# Refining a minibinder against a bacterial RNA methyltransferase

The target, a bacterial RNA methyltransferase: MSYDESLASRVREILSSVAGFSEKKMFGGLCFLIHGNMCCGVLQDELVLRLDPKRAQALLSGPHTRPMDFTGRPMKGFVFVEAGGLATDRQLRDRVSMAREFAQSLPRKTGNKLPPRRSTTPPTKRRRA

The starting 63-residue minibinder: QKEKLEKLRELIKRRLKREMFLFGFEAYENIIEDDEEFEKFQKEVEKMYEELFEKKLKEIKKQ

The predicted pose of the binder on its target:
């Protein structure tokens, strides 16, 4: 019935000041969202991260990280981090920050209108072509 | 036999919690955005899995 409340509190402290932060209990775990997009979550004593697929794959080659793969169909970008990879505040913060950045890059979802755009000039983030 | 089924039940539950958590998130994010509707969905899914485990346990007891 359960997620590690100590781990959840540590994650919440990192994320609670982020714009659009919210929480939702799901099947015994706790999901943290940014503007309606899942950022990360706590299930039992593990941290679930939603990441860019390339970043997720990079983490999977390291220790304490496991794919979300029950039936041989991986959920792209999702990984579980075991307690051994969350022991220090630095380890936790690094992983949560990656997930935060990815969630912040996604279109907003929850309930309301899209965020305001800059009124006259499009963003200068432009791919070189 | 009964003890073995309980061990399998716990193993399957542990595995399914990961799947159910992410499935629940996907449903919440993309399909069921209302909090009350989502809570009902969770209860229904959990009940479904409990019923499947009870049915299987009953079958084992008959043998």
């Amino acid at each position: 019935m359960s997620y590690d409340e100590s781990l959840a509190s540590r994650v919440r402290e990192i994320l609670s000041s982020v714009a659009g932060f919210s929480e939702k209990k799901m099947f015994g775990g706790l999901c943290f969202l940014i503007h309606g997009n899942m950022c990360c979550g706590v299930l039992q004593d593990e941290l679930v991260l939603r990441l860019d697929p390339k970043r997720a794959q990079a983490l999977l080659s390291g220790p304490h990280t496991r794919p979300m793969d029950f039936t041989g169909r991986p959920m792209k970008g999702f990984v579980f981090v075991e307690a051994g990879g969350l022991a220090t505040d630095r380890q936790l913060r690094d992983r949560v920050s990656m997930a935060r950045e990815f969630a912040q890059s996604l279109p907003r979802k929850t309930g309301n209108k899209l965020p305001p755009r800059r009124s006259t000039t499009p963003p200068t983030k432009r791919r070189r072509a | 036999q009964k003890e073995k089924l309980e061990k399998l039940r716990e193993l399957i539950k542990r595995r399914l919690k990961r799947e159910m958590f992410l499935f629940g998130f996907e449903a919440y994010e993309n399909i069921i955005e209302d909090d009350e509707e989502f809570e009902k969905f969770q209860k229904e899914v959990e009940k479904m899995y409990e019923e499947l485990f009870e049915k299987k346990l009953k079958e084992i007891k008959k043998q």

The binder's first helix lay across the target's strands, on a hydrophobic surface that included Met26, Met38, Leu43, Phe78 and Phe80 and was bordered by charged residues. Its second helix met the target's Lys24 and the loop carrying Phe27.

Every structure and effect described here came from a computer model's assessment of the interface, not from measurement. Each step mutated the parent, meaning the best design so far. Below, residues belong to the binder unless assigned to the target.

## The first helix and the target's aromatic residues

Step 1 put asparagine in place of Glu19, which touched target Phe70, and tyrosine in place of Phe25, which lay against target Met38, Arg50 and Phe78. The pair came out about level with the parent in the prediction and was not kept. No reliable placement emerged to show new contacts.

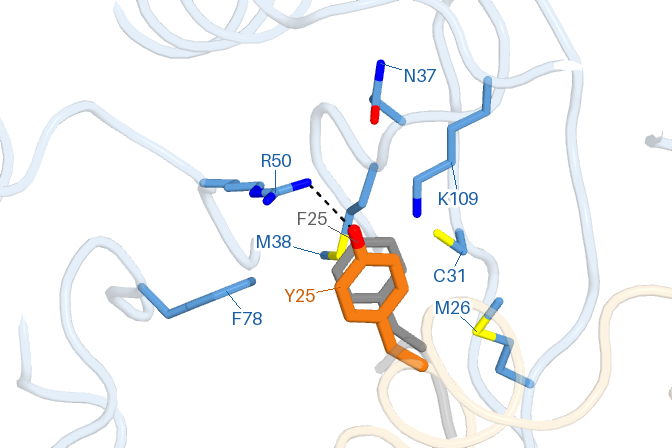
Tyrosine (orange) in place of Phe25 (gray), with target residues including Met38, Arg50 and Phe78 in blue. Dashes in these pictures mark polar contacts in a single prediction; the description keeps to bonds found in a majority of the models.

Step 2 tried phenylalanine in place of Leu16, which then had no consistent target contact. The prediction was essentially unchanged, and the parent stayed. The ring found no steady partner either, probably explaining the tie.

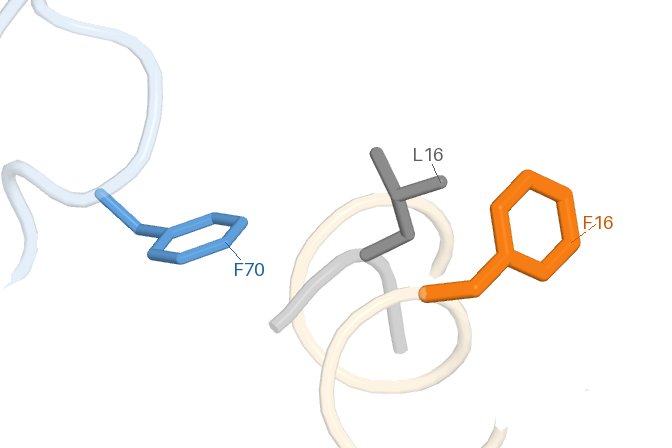
Phenylalanine in place of Leu16, with target Phe70.

Step 3 placed glutamate in place of Met20, which rested on target Phe27. This design came out ahead and became the parent. Glu20 still met that ring, while Arg14 gained salt bridges to target Asp45 and Glu46. Meanwhile, Phe25 left target Arg50, and Asp35 and Glu39 lost their bridges to target Lys24. The benefit may have come from this wider rearrangement.

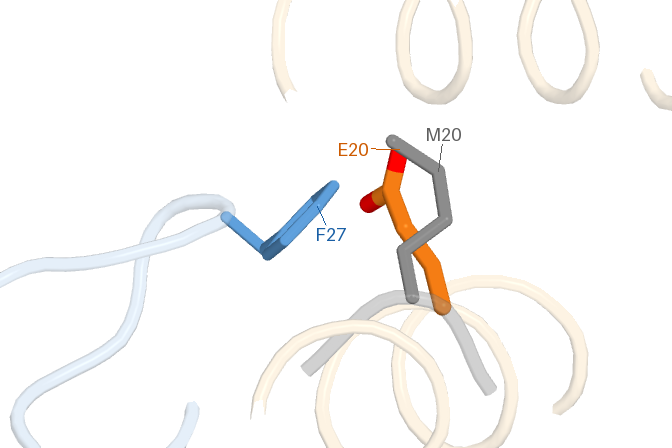
Glutamate in place of Met20, with target Phe27.

## The basic stretch of the first helix

Step 4 combined tryptophan in place of Leu16, by now touching target Phe70, with lysine in place of Arg18, which bridged to target Glu46 and lay along target Leu43, Met68 and Phe80. The variant fell far behind in the prediction, without a dependable pose. The bulky indole or the loss of arginine's broad charged tip could have been responsible.

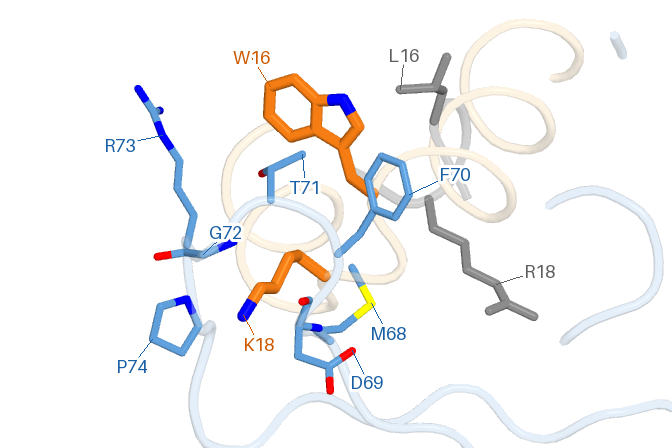
Lysine in place of Arg18 and tryptophan in place of Leu16, overlaid on the parent's pose, with target Met68 through Pro74.

In step 5, tyrosine went in place of Lys17, which only grazed target Phe27 and Leu43. The prediction put it far behind and left its position uncertain. Such faint original contacts did not explain the loss.

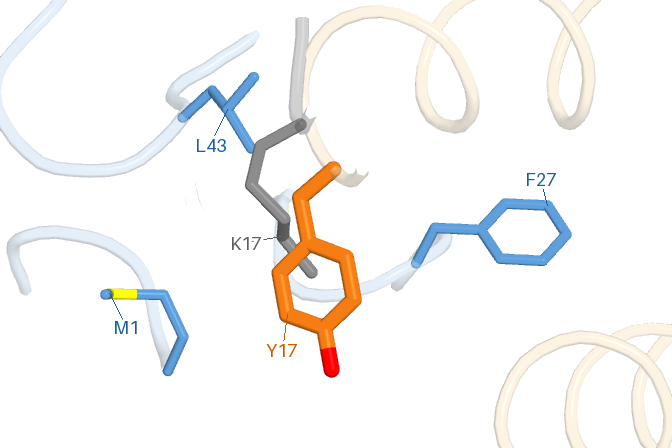
Tyrosine in place of Lys17, with target Met1, Phe27 and Leu43.

Step 6 introduced glutamate in place of Arg14, the salt-bridge partner of target Asp45 and Glu46. It came out behind, with no settled pose. Facing two carboxylates with a third probably turned attraction into repulsion.

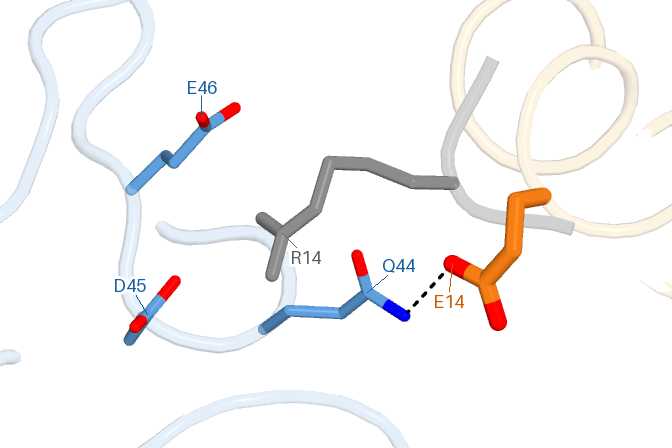
Glutamate in place of Arg14, with target Gln44, Asp45 and Glu46.

## The strand surface and its polar rim

Step 7 put threonine in place of Glu29, which formed a salt bridge with target Arg50, hydrogen-bonded to the backbone of target Met38 and contacted target Lys109. The mutation finished behind the parent. Thr29 kept only a backbone hydrogen bond with target Lys109, although Asp35 regained its bridge to target Lys24. Short, neutral threonine apparently could not supply glutamate's reach and charge.

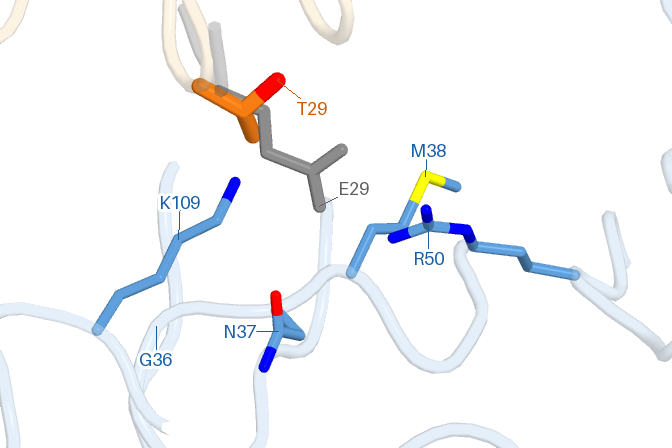
Threonine in place of Glu29, with target Met38, Arg50 and Lys109.

Step 8 paired valine in place of Leu22, nestled among target Met68, Met75, Phe78 and Phe80, with lysine in place of Glu33, a loop residue that brushed target Asn112 and Lys113. The pair moved ahead in the prediction and was carried forward. Val22 kept the same hydrophobic partners, and Lys33 only skimmed target Gly36. Glu19 gained contact with target Met68 and a hydrogen bond to the backbone of target Phe70, while Arg18 met target Arg66. The smaller valine may have let the helix settle closer, but neither mutation was tested alone.

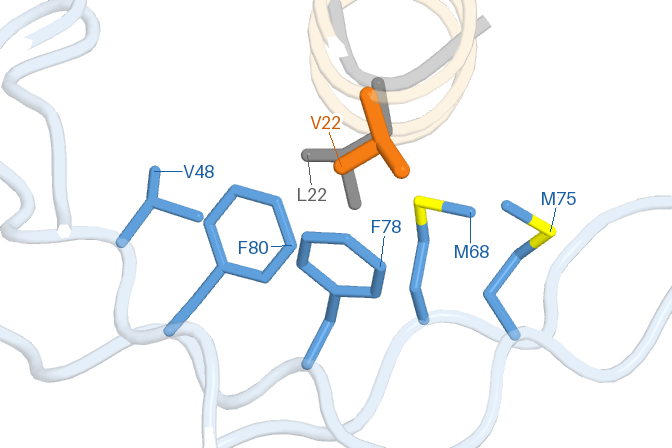
Valine in place of Leu22, with target Met68, Met75, Phe78 and Phe80.

Step 9 brought isoleucine in place of Arg15, which touched target Phe70, and serine in place of Phe21, which sat among target Met26, Gly29, Leu30, Leu43 and Val48. This variant landed far behind and could not be placed reliably. A small polar serine probably left that hydrophobic pocket unfilled, though Ile15 may have contributed.

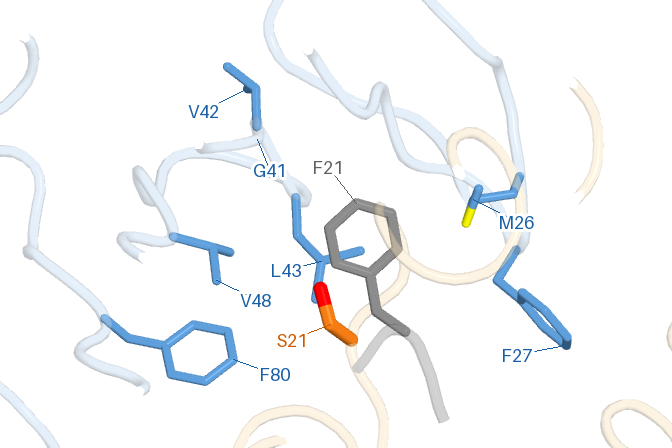
Serine in place of Phe21, overlaid on the parent's pose, with target Met26, Leu43 and Val48.

Step 10 used glutamine in place of both Arg18, bridged to target Glu46, and Glu29, bridged to target Arg50 and Lys109. In the prediction it came out behind. Gln18 hydrogen-bonded to target Glu46 and Arg66, and Gln29 to target Gly36, Asn37 and Met38, while Tyr28 lost target Leu33. Neutral hydrogen bonds seemingly failed to replace charge pairing at one or both positions.

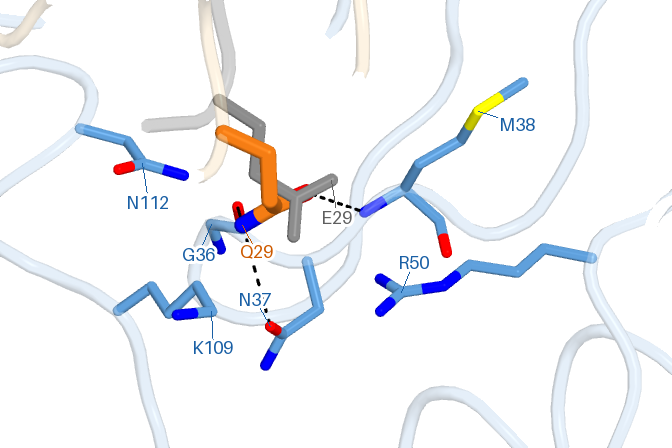
Glutamine in place of Glu29, with target Gly36, Asn37, Met38, Arg50 and Lys109.

Step 11 set serine in place of Glu19, which touched target Met68 and hydrogen-bonded to target Phe70 and Thr71, and phenylalanine in place of Glu26, which scarcely reached target Met75 and Phe78. The design dropped far behind. Phe26 leaned on target Met75, but Ser19 made none of the former hydrogen bonds, and Arg15 and Leu16 lost target Phe70. Releasing that target loop was a plausible cause. However, step 1 had tolerated asparagine at position 19, before those bonds appeared, and the new ring could also have mattered.

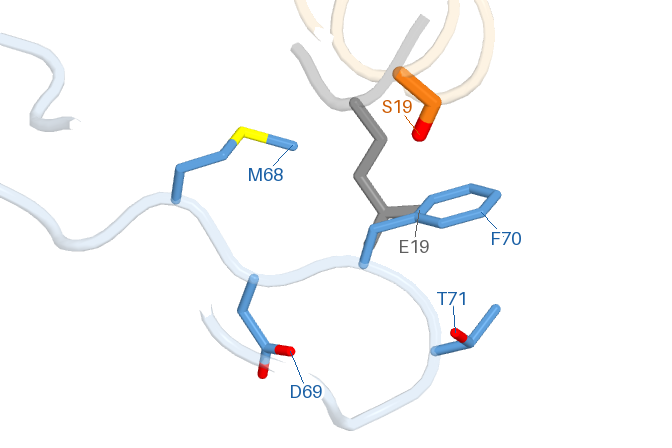
Serine in place of Glu19, with target Met68, Asp69, Phe70 and Thr71.

## Both helices and the target's Phe27 loop

Step 12 placed tyrosine in place of both Glu29, the partner of target Arg50 and Lys109, and Gln42, which touched target Met26 and hydrogen-bonded to the backbone of target Phe27. The result was far behind the parent, with no trustworthy pose. Large neutral rings probably fitted poorly at one or both polar sites.

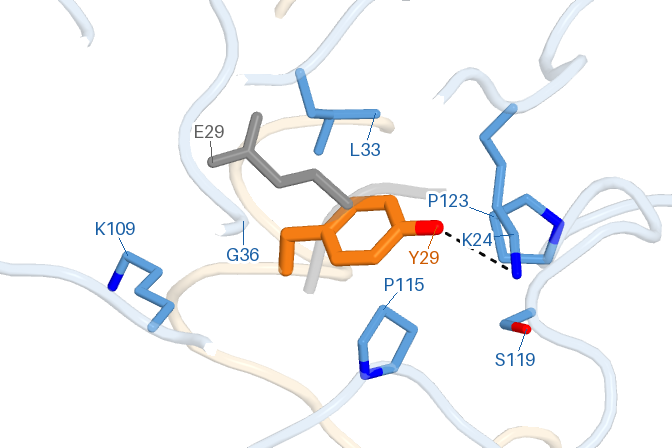
Tyrosine in place of Glu29, with target Lys24, Leu33, Gly36 and Lys109.

Step 13 tried arginine in place of Glu29, with those same basic partners, and leucine in place of Phe38, which covered target Lys24, Met26 and Phe27. The prediction left it far behind, its placement unresolved. Repulsion from target Arg50 and Lys109 was a likely factor, although the lost ring's share could not be separated.

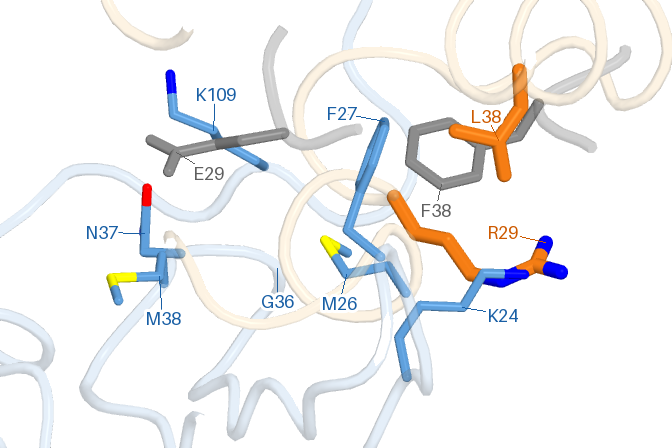
Arginine in place of Glu29 and leucine in place of Phe38, overlaid on the parent's pose, with target Lys24, Phe27, Met38 and Lys109.

Step 14 joined proline in place of Lys17, lightly touching target Met1, Phe27 and Leu43, with glutamate in place of Gln42, bonded to the backbone of target Phe27. It came out far behind and lacked a clear pose. Proline may have disrupted the helix, and glutamate lacks glutamine's side-chain hydrogen-bond donor.

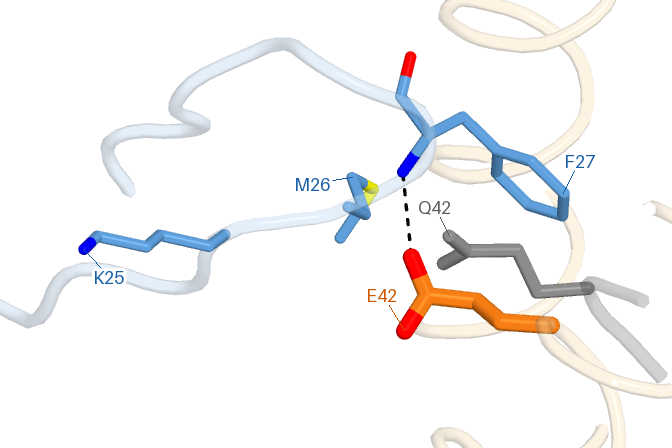
Glutamate in place of Gln42, with target Lys25, Met26 and Phe27.

Step 15 put proline in place of Glu20 and isoleucine in place of Glu46; both glutamates had rested against target Phe27. These mutations trailed far behind in the prediction. With no firm pose to inspect, helix distortion by proline and altered packing around that ring remained only possibilities.

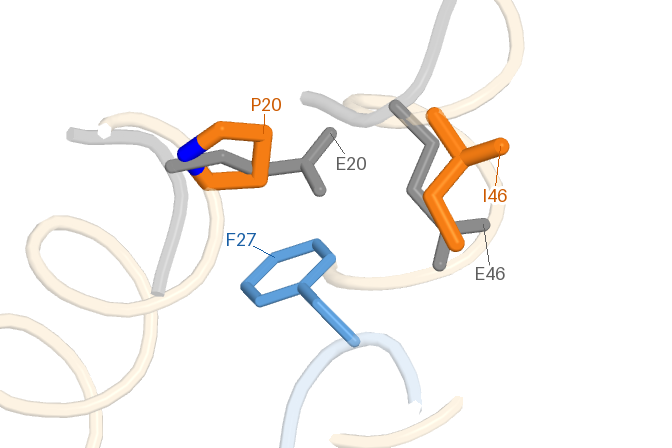
Proline in place of Glu20 and isoleucine in place of Glu46, with target Phe27.

## The first helix beside target Met38 and Asp45

Step 16 introduced alanine in place of Phe25, which lay on target Met38 and Phe78, and aspartate in place of Glu26, which grazed target Met75 and Phe78. The pair came out far ahead and became the parent. Ala25 touched only target Met38, and Asp26 had no steady partner. The contacts alone did not explain the gain; relief of crowding was possible, but neither mutation was isolated.

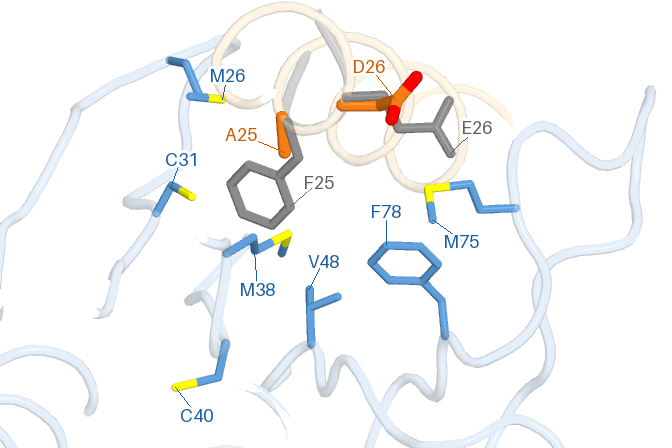
Alanine in place of Phe25 and aspartate in place of Glu26, with target Met38, Met75 and Phe78.

Step 17 tested tryptophan in place of Arg14, still bridged to target Asp45 and Glu46. It fell behind in the prediction. Trp14 leaned on target Gln44 instead, while Glu19 lost target Phe70 and Arg18 no longer rested on target Arg66. Together with step 6, this suggested that the acidic patch preferred a positive partner.

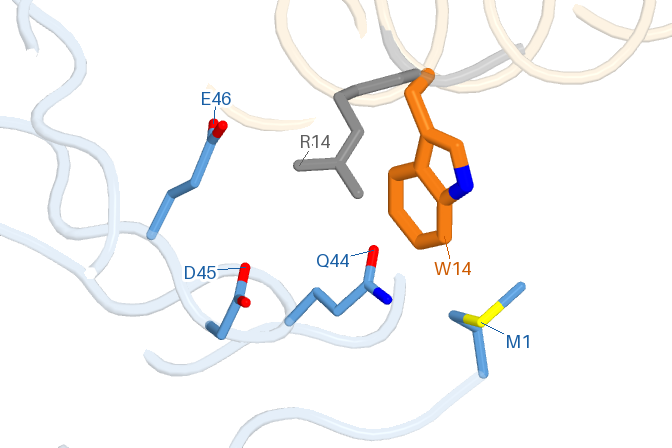
Tryptophan in place of Arg14, with target Gln44, Asp45 and Glu46.

## The whole interface

The best design came from step 16 and stood far ahead of the start, with a confidently predicted interface. It carried the mutations to Glu20, Val22, Ala25, Asp26 and Lys33.

Its sequence: QKEKLEKLRELIKRRLKREEFVFGADAYENIIKDDEEFEKFQKEVEKMYEELFEKKLKEIKKQ

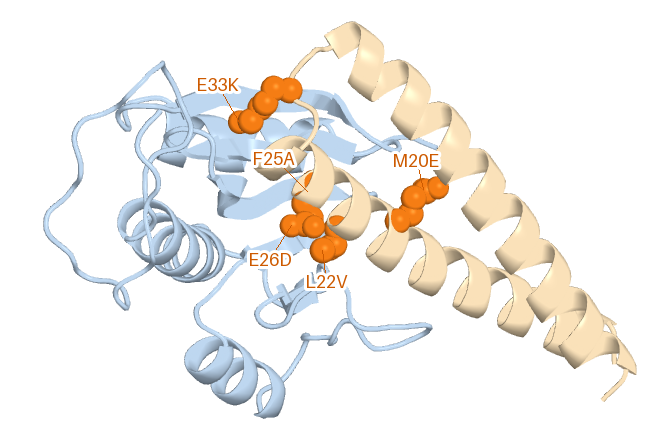
The final complex, with the target pale blue, the binder pale orange and side chains that differ from the start as orange spheres.

The predictions favored a hydrophobic center flanked by matched charges. The center held an aromatic ring at position 21, with the smaller Val22 and Ala25 beside it, although the evidence for each came from paired mutations. Single mutations supported arginine at 14 facing target Asp45 and Glu46, glutamate at 29 facing target Arg50 and Lys109, and glutamate over methionine at 20. Less directly, the predictions favored keeping Arg18 for target Glu46, Glu19 for hydrogen bonds to the target's Phe70 loop, and the Phe38 ring and Gln42 amide against target Phe27.

The changes to avoid, by the same predictions, were removing or reversing the charges at 14 and 29, putting tyrosine at 17 and, with less certainty, placing a small polar residue at 21 or proline within the first helix.